# Shaping a minibinder against a helix-turn-helix protein

The surface this binder covered was mostly helical. A long target helix offered a strip of alanine, glycine, isoleucine, valine and methionine, bordered by polar side chains and with a lysine near each end. Neighboring segments added more nonpolar surface and a few charges. The target was a DNA-binding helix-turn-helix protein from the Terrabacteria group, and the binder was an 81-residue miniprotein that met it with three helices and the adjoining loops.

Target sequence: MSLSIQERLKDLRVERGLTLGQLAEQTGLSKSALGSYETEDFKDISHYALIRLAKFYGVTADYLLGLSEMKNHPNADLADLRLSDEMIDLLKSGRIDNTLLCELAAHPDFPRLMADLEIYVNGTALKQAQGANAIVDTMSATVIKKHNPGMSDTQLRQLITAHIDEDEFCRYVIQRDINGIALALRETHKDDFFSVPEDNPLKER

Starting binder: SRELQAVRDSFEEILHNPGSVEAMKAPLNALYRYLKVDFGLEDDEIVESAARAVETFKNNGFSEEQVRELQDYVRELPELN

Here is the predicted structure of the unmutated complex.
Amino acid sequence: MSLSIQERLKDLRVERGLTLGQLAEQTGLSKSALGSYETEDFKDISHYALIRLAKFYGVTADYLLGLSEMKNHPNADLADLRLSDEMIDLLKSGRIDNTLLCELAAHPDFPRLMADLEIYVNGTALKQAQGANAIVDTMSATVIKKHNPGMSDTQLRQLITAHIDEDEFCRYVIQRDINGIALALRETHKDDFFSVPEDNPLKER
Amino acid sequence: SRELQAVRDSFEEILHNPGSVEAMKAPLNALYRYLKVDFGLEDDEIVESAARAVETFKNNGFSEEQVRELQDYVRELPELN
């Protein structure tokens, strides 16, 4: 059941601990006009007043008019987190376990996982990986030239496998990071794997 | 081998320090040991080969100053190991 315009305006003002006089002073709107907007008899609110109130409260005009249940910008501090609307909707949806997400993000290696993912996504290590492969290629050519047909198949394989695939190596590092975090989180939960409620009537005591 | 694993581990230094010339020293050091221990190359052979490899870095977006820094490090590899 959605709130009326009058209810939404009054709730927003009361939430902030403002009297009508204080709201008038801070918005530049008349106290009598603001009072009439919050009654059930108000029928006309100017687009000017609507815009001023939406900006002041940090909500959309659509929310004030009852066209949306989404306040958008009701929490200016949350905008500082730079999360997309889609991410906020996901966190509110119940489709993921927010407690587990918080445990993941709080793990001391989580910043490393995010940094390694960023490096892979942006390709920022590609120049240096190409340089490392040039070192391997040039040094391998020297070994082959010096040892000519005397090199064992094992030594040749080892030399060839020193070459790095940037894409594969970065993905390996990301996998290792998340695997370590997952193992640590599982360890903190393992005491509950087989637990029996304290009031279980089958518990022998 | 142990030396080959050290080479692979040195690539992690590159990953965690993108854009760092200093990070390129780890694979150079690891490759020096790999070639010396597993393939029996002499110090001057490894240093000459590493210097040639570092020279090609100009073609991969490294500056001349970055190349000189790595060339100087390459000359010190035998003493560091």

Nothing was measured in a lab: all structures and binding effects here were computed. Each mutant was made from the best design so far and compared with it. All substitutions were in the binder, and residues numbered above 100 belong to the target.

## 1. F to Y at position 11

For F to Y at position 11, predicted binding held steady. In the binder's first helix, F11 rested against target residues A132, I164 and F169. Tyrosine kept those contacts and added a hydrogen bond to the backbone of A162, which may only have repaid the cost of taking its hydroxyl out of water. F11 stayed.

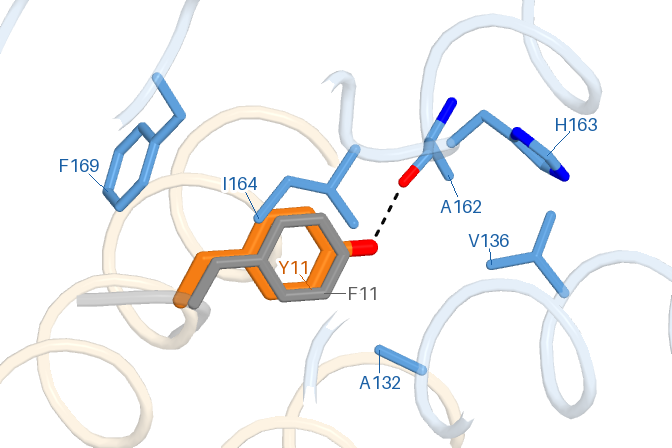
F to Y at position 11 near target A132, A162, I164 and F169, with the old side chain gray, the new one orange and target residues blue. Here and below, any dashes link polar atoms that lie close in one sampled model; the description keeps to bonds found in a majority of the models.

## 2. R to K at position 52

Our model suggested that R to K at position 52 had little effect on recognition of the target. This third-helix arginine hydrogen-bonded to target T142, whereas lysine leaned on T138. Binder M24 also lost touch with A132. The arginine's bond appeared dispensable, but with nothing gained, R52 remained.

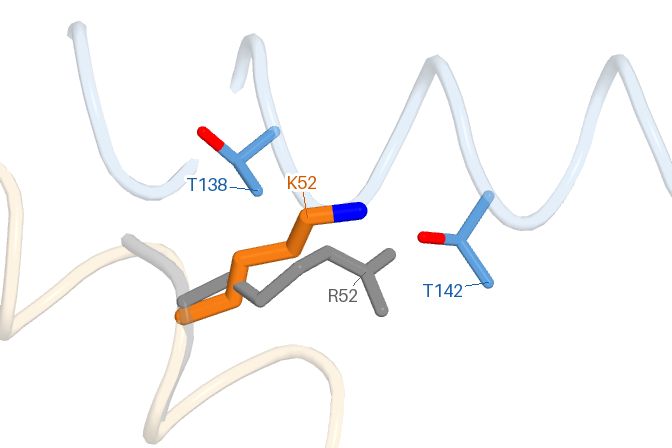
R to K at position 52, beside target T138 and T142.

## 3. I to E at position 14

The call for I to E at position 14 was that predicted binding fell sharply. I14, in the first helix, had lain against target Q128, and the mutant could not be placed reliably. A plausible reason is that glutamate brought a charge into a sheltered spot suited to a hydrocarbon side chain. It was dropped.

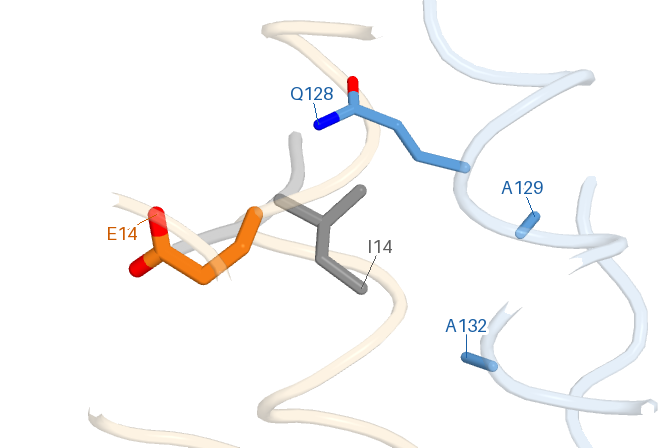
I to E at position 14, laid onto the earlier design's pose near target Q128, A129 and A132.

## 4. S to Y at position 49 and G to E at position 61

With S to Y at position 49 and G to E at position 61, computed binding was lower. S49 in the third helix had touched target M139 and hydrogen-bonded to T142, while the loop backbone at G61 bonded to K127. No dependable arrangement emerged for the mutant. Tyrosine may have been too bulky, or the loop may have needed glycine's flexibility. Neither was kept.

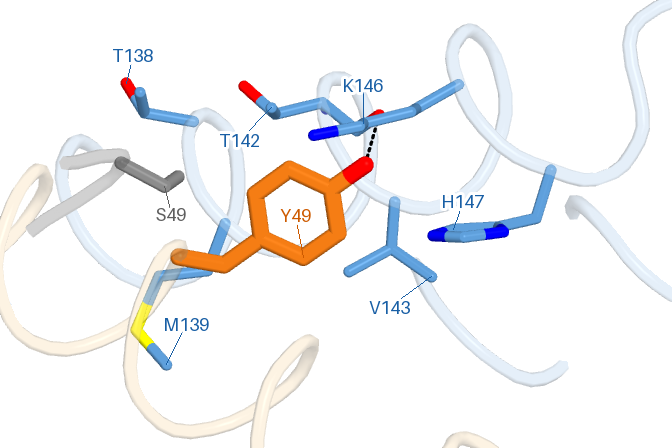
S to Y at position 49, near target T138, M139, T142 and K146.

## 5. S to G at position 49 and F to I at position 62

Our model suggested that S to G at position 49 with F to I at position 62 left recognition about the same. Glycine only grazed the patch around target T142, and isoleucine gave up the loop phenylalanine's contacts with K127 and Q128. Hydrogen bonds from binder F39 to H147 and R52 to T142 also vanished. The contacts did not explain why this cost so little. The pair was not adopted.

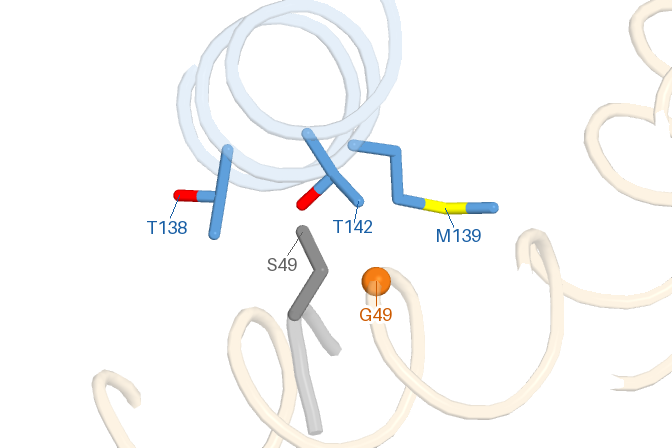
S to G at position 49, facing target T138, M139 and T142.

## 6. E to S at position 45 and R to Q at position 52

For E to S at position 45 and R to Q at position 52, the prediction was that binding went down. In the third helix, E45 had formed a salt bridge with target K146, and R52 a hydrogen bond with T142. The mutant's placement was uncertain. Losing the salt bridge is a reasonable explanation, although neither substitution was tested alone. Both were discarded.

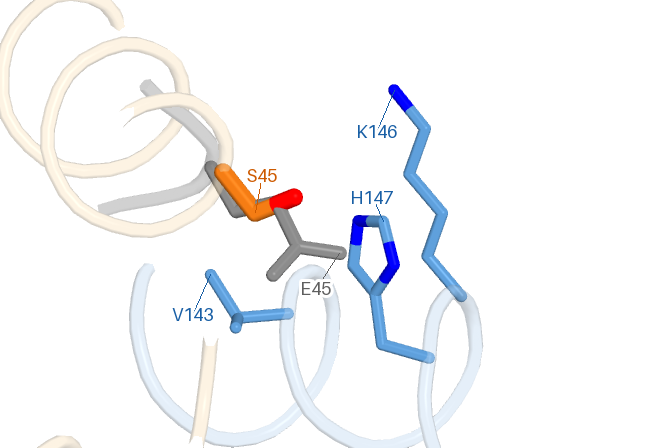
E to S at position 45, near target V143, K146 and H147.

## 7. F to Y at position 62

For F to Y at position 62, modelled binding was essentially unchanged. Phenylalanine touched target K127 and Q128, while tyrosine touched only K127. The added hydroxyl found no hydrogen-bond partner on the target, and F62 stayed.

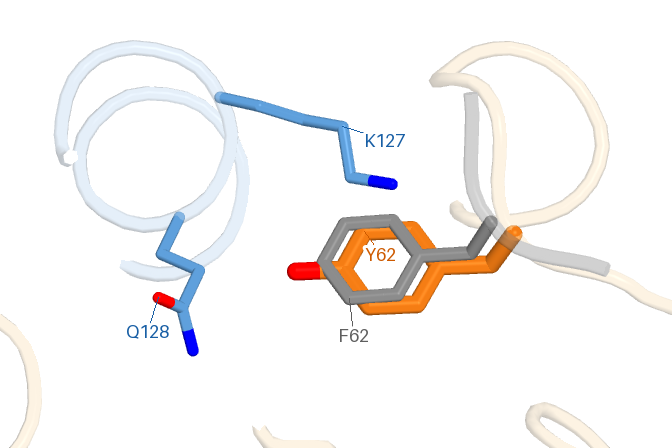
F to Y at position 62, beside target K127 and Q128.

## 8. F to H at position 11

Our model suggested that F to H at position 11 made little difference to recognition. Histidine retained target I164 and F169, lost A132 and hydrogen-bonded to the backbone of A162. Nearby, binder L15 traded I119 and V173 for A125 and I164. The site seemed to accept flat rings of differing polarity, and phenylalanine was retained.

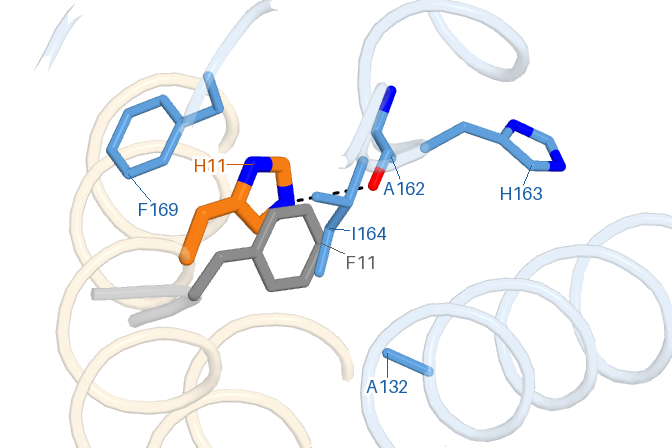
F to H at position 11, among target A132, A162, I164 and F169.

## 9. H to R at position 16

The call for H to R at position 16 was a drop in predicted binding. H16, at the end of the first helix, had hydrogen-bonded to target D116. Arginine might seem a natural partner for aspartate, but the mutant had no well-defined placement. Its longer side chain may have missed the required geometry. H16 stayed.

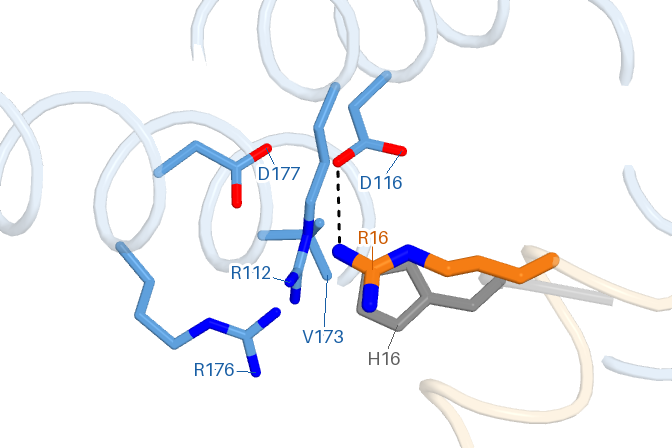
H to R at position 16, near target R112, D116, R176 and D177.

## 10. F to Q at position 39

For F to Q at position 39, expected binding stayed level. F39, in the second helix, lay among target V143, M151, Q155 and L159. Of these, glutamine kept only V143, while hydrogen-bonding to H147. Binder S20 and Y34 lost their hydrogen bonds to the target. The polar contact may have offered some compensation, but the mutant was not carried forward.

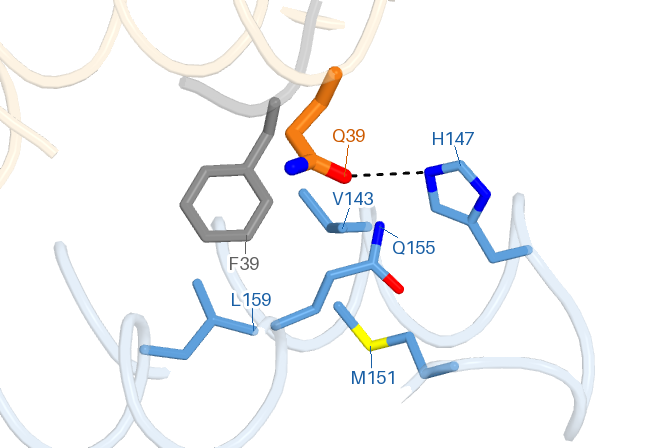
F to Q at position 39, with target V143, H147, M151, Q155 and L159.

## 11. H to Q at position 16

Our model suggested that H to Q at position 16 hindered recognition. Glutamine can form hydrogen bonds, yet no trustworthy complex showed it replacing histidine's link to target D116. With arginine also faring worse, the ring's particular shape and reach probably mattered. Histidine was kept again.

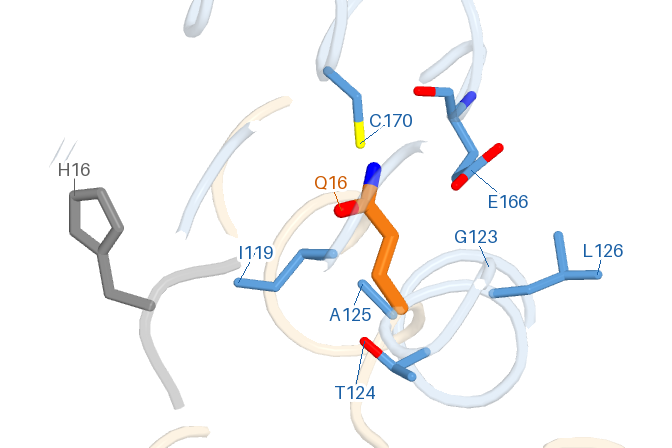
H to Q at position 16, laid onto the earlier design's pose, with target I119, T124, A125 and C170.

## 12. F to A at position 57 and N to S at position 60

The call for F to A at position 57 with N to S at position 60 was flat predicted binding. In the third helix, alanine kept phenylalanine's contact with target I135 but lost G131. Serine, like asparagine, merely skimmed the surface. Binder M24 and L28 also lost contacts, so the interface thinned without an evident penalty. Neither substitution was retained.

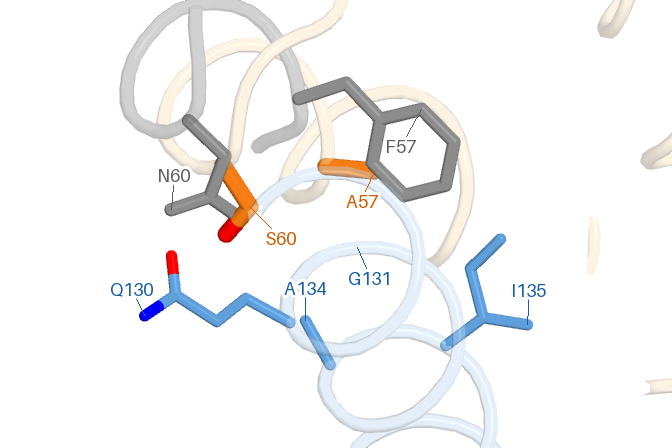
F to A at position 57 and N to S at position 60, over target Q130, G131, A134 and I135.

## 13. F to K at position 57

For F to K at position 57, predicted binding was lower. The ring had covered target G131 and I135, and the lysine mutant could not be positioned with confidence. Since alanine was tolerated in the previous pair, a charge on this nonpolar patch was a likelier cause than loss of the ring. F57 remained.

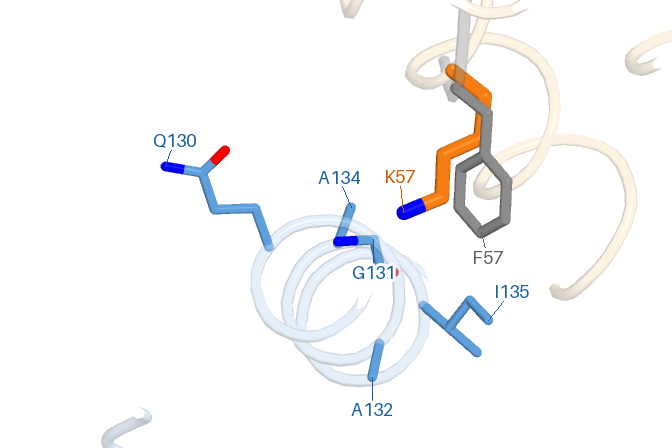
F to K at position 57, laid onto the earlier design's pose near target G131, A134 and I135.

## 14. R to K at position 52 and A to V at position 53

Our model suggested that R to K at position 52 with A to V at position 53 weakened recognition. R52 had bonded to target T142, and A53 had nestled against I135 and T138. The mutant's contacts were unresolved. Because the lysine alone was neutral, suspicion fell on valine, whose branched side chain may have crowded the facing helix. The pair was dropped.

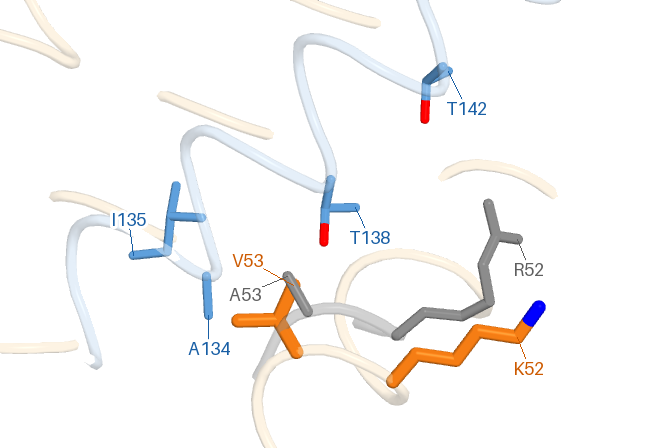
R to K at position 52 and A to V at position 53, facing target A134, I135, T138 and T142.

## 15. L to F at position 35

The call for L to F at position 35 was a large rise in predicted binding. From the second helix, leucine had reached only target M139, while phenylalanine also reached S140, V143 and L159. The larger ring probably filled a mostly hydrophobic hollow. Surrounding contacts shifted too: binder G40 gained a backbone hydrogen bond to K146, and R52 lost its bond to T142. This became the best design so far.

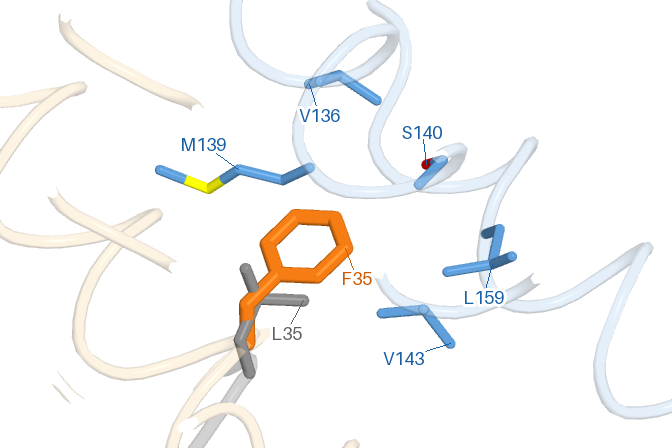
L to F at position 35, among target V136, M139, S140, V143 and L159.

## 16. N to Y at position 60

For N to Y at position 60, computed binding was higher. Asparagine had only brushed target K127 and Q130, but tyrosine settled against both, along with G131 and A134. Glycine and alanine leave a shallow, open patch on a helix, which likely suited a broad ring. Y60 joined F35 in the best design so far.

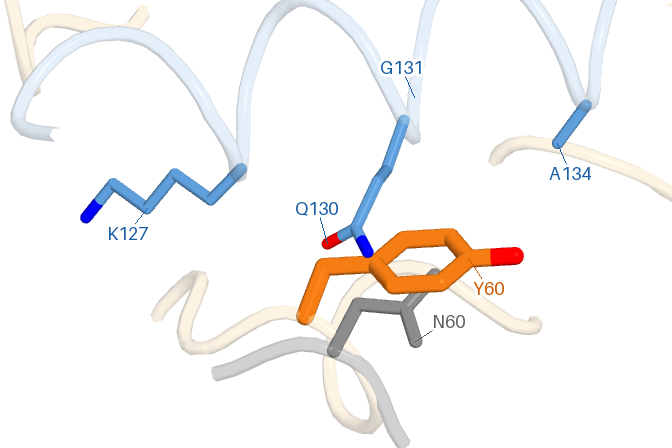
N to Y at position 60, against target K127, Q130, G131 and A134.

## 17. S to T at position 10

Our model suggested that S to T at position 10 did not appreciably affect recognition. Neither side chain made lasting contact with the target from this first-helix position. Despite small shifts elsewhere, the extra methyl group apparently had nothing to engage, and S10 stayed.

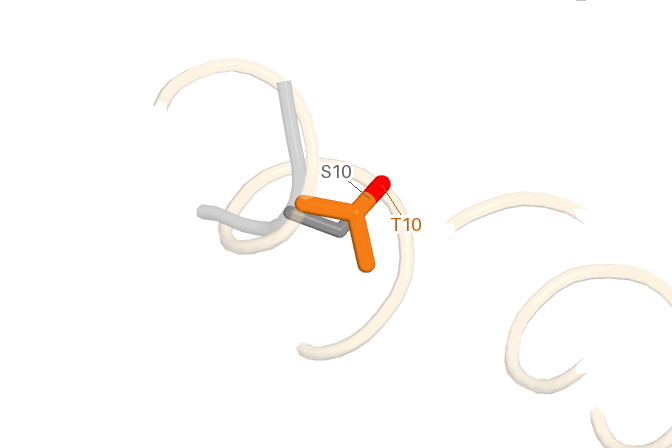
S to T at position 10, with no target residue close enough to be drawn.

## 18. P to F at position 27 and D to T at position 38

For P to F at position 27 and D to T at position 38, the prediction was that binding went up. Neither original second-helix residue had consistently touched the target. F27 reached target A132 and V136, while T38 only grazed Q158. The first helix also adjusted, with binder R8 moving from T161 to F169. New hydrophobic contact is an appealing explanation, but removing a helical proline or a negative charge could also have helped, and the effects were not separated. Both substitutions were kept.

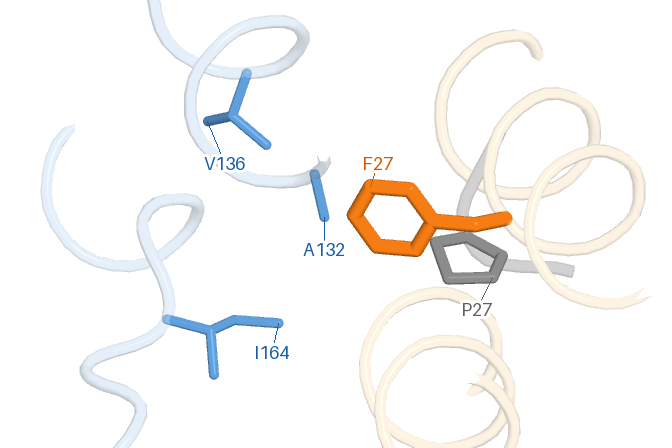
P to F at position 27, near target A132, V136 and I164.

## What this target wants from a binder

The best design overall carried P to F at position 27, L to F at position 35, D to T at position 38 and N to Y at position 60. Its predicted binding was far better than the starting design's, and its interface was modelled with confidence.

Final binder: SRELQAVRDSFEEILHNPGSVEAMKAFLNALYRYFKVTFGLEDDEIVESAARAVETFKNYGFSEEQVRELQDYVRELPELN

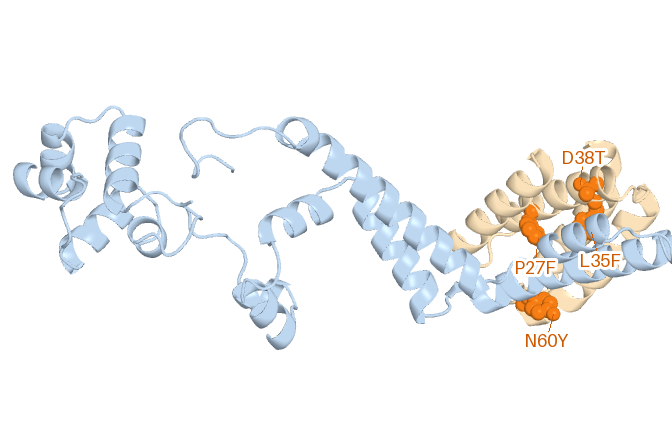
The whole final complex, with the target pale blue, the binder pale orange and side chains that differ from the start as orange spheres.

The predictions favored aromatic side chains along the target's long helix. The clearest cases were phenylalanine at binder position 35, beside target M139 and V143, and tyrosine at 60, over G131 and A134. Phenylalanine at 27 was favored in combination with threonine at 38. Binder L28, L31 and F57 completed the nonpolar cover around target I135.

Elsewhere on the binder, the predictions favored keeping hydrophobic isoleucine at 14 and histidine at 16 opposite target D116, while position 11 accepted each ring tried. Paired substitutions gave more tentative support to a glutamate at 45 facing target K146, small residues at 49 and 53, and glycine at 61. They argued against charge at 14 or 57, long flexible replacements at 16 and, less certainly, added bulk where the third helix ran closest to the target.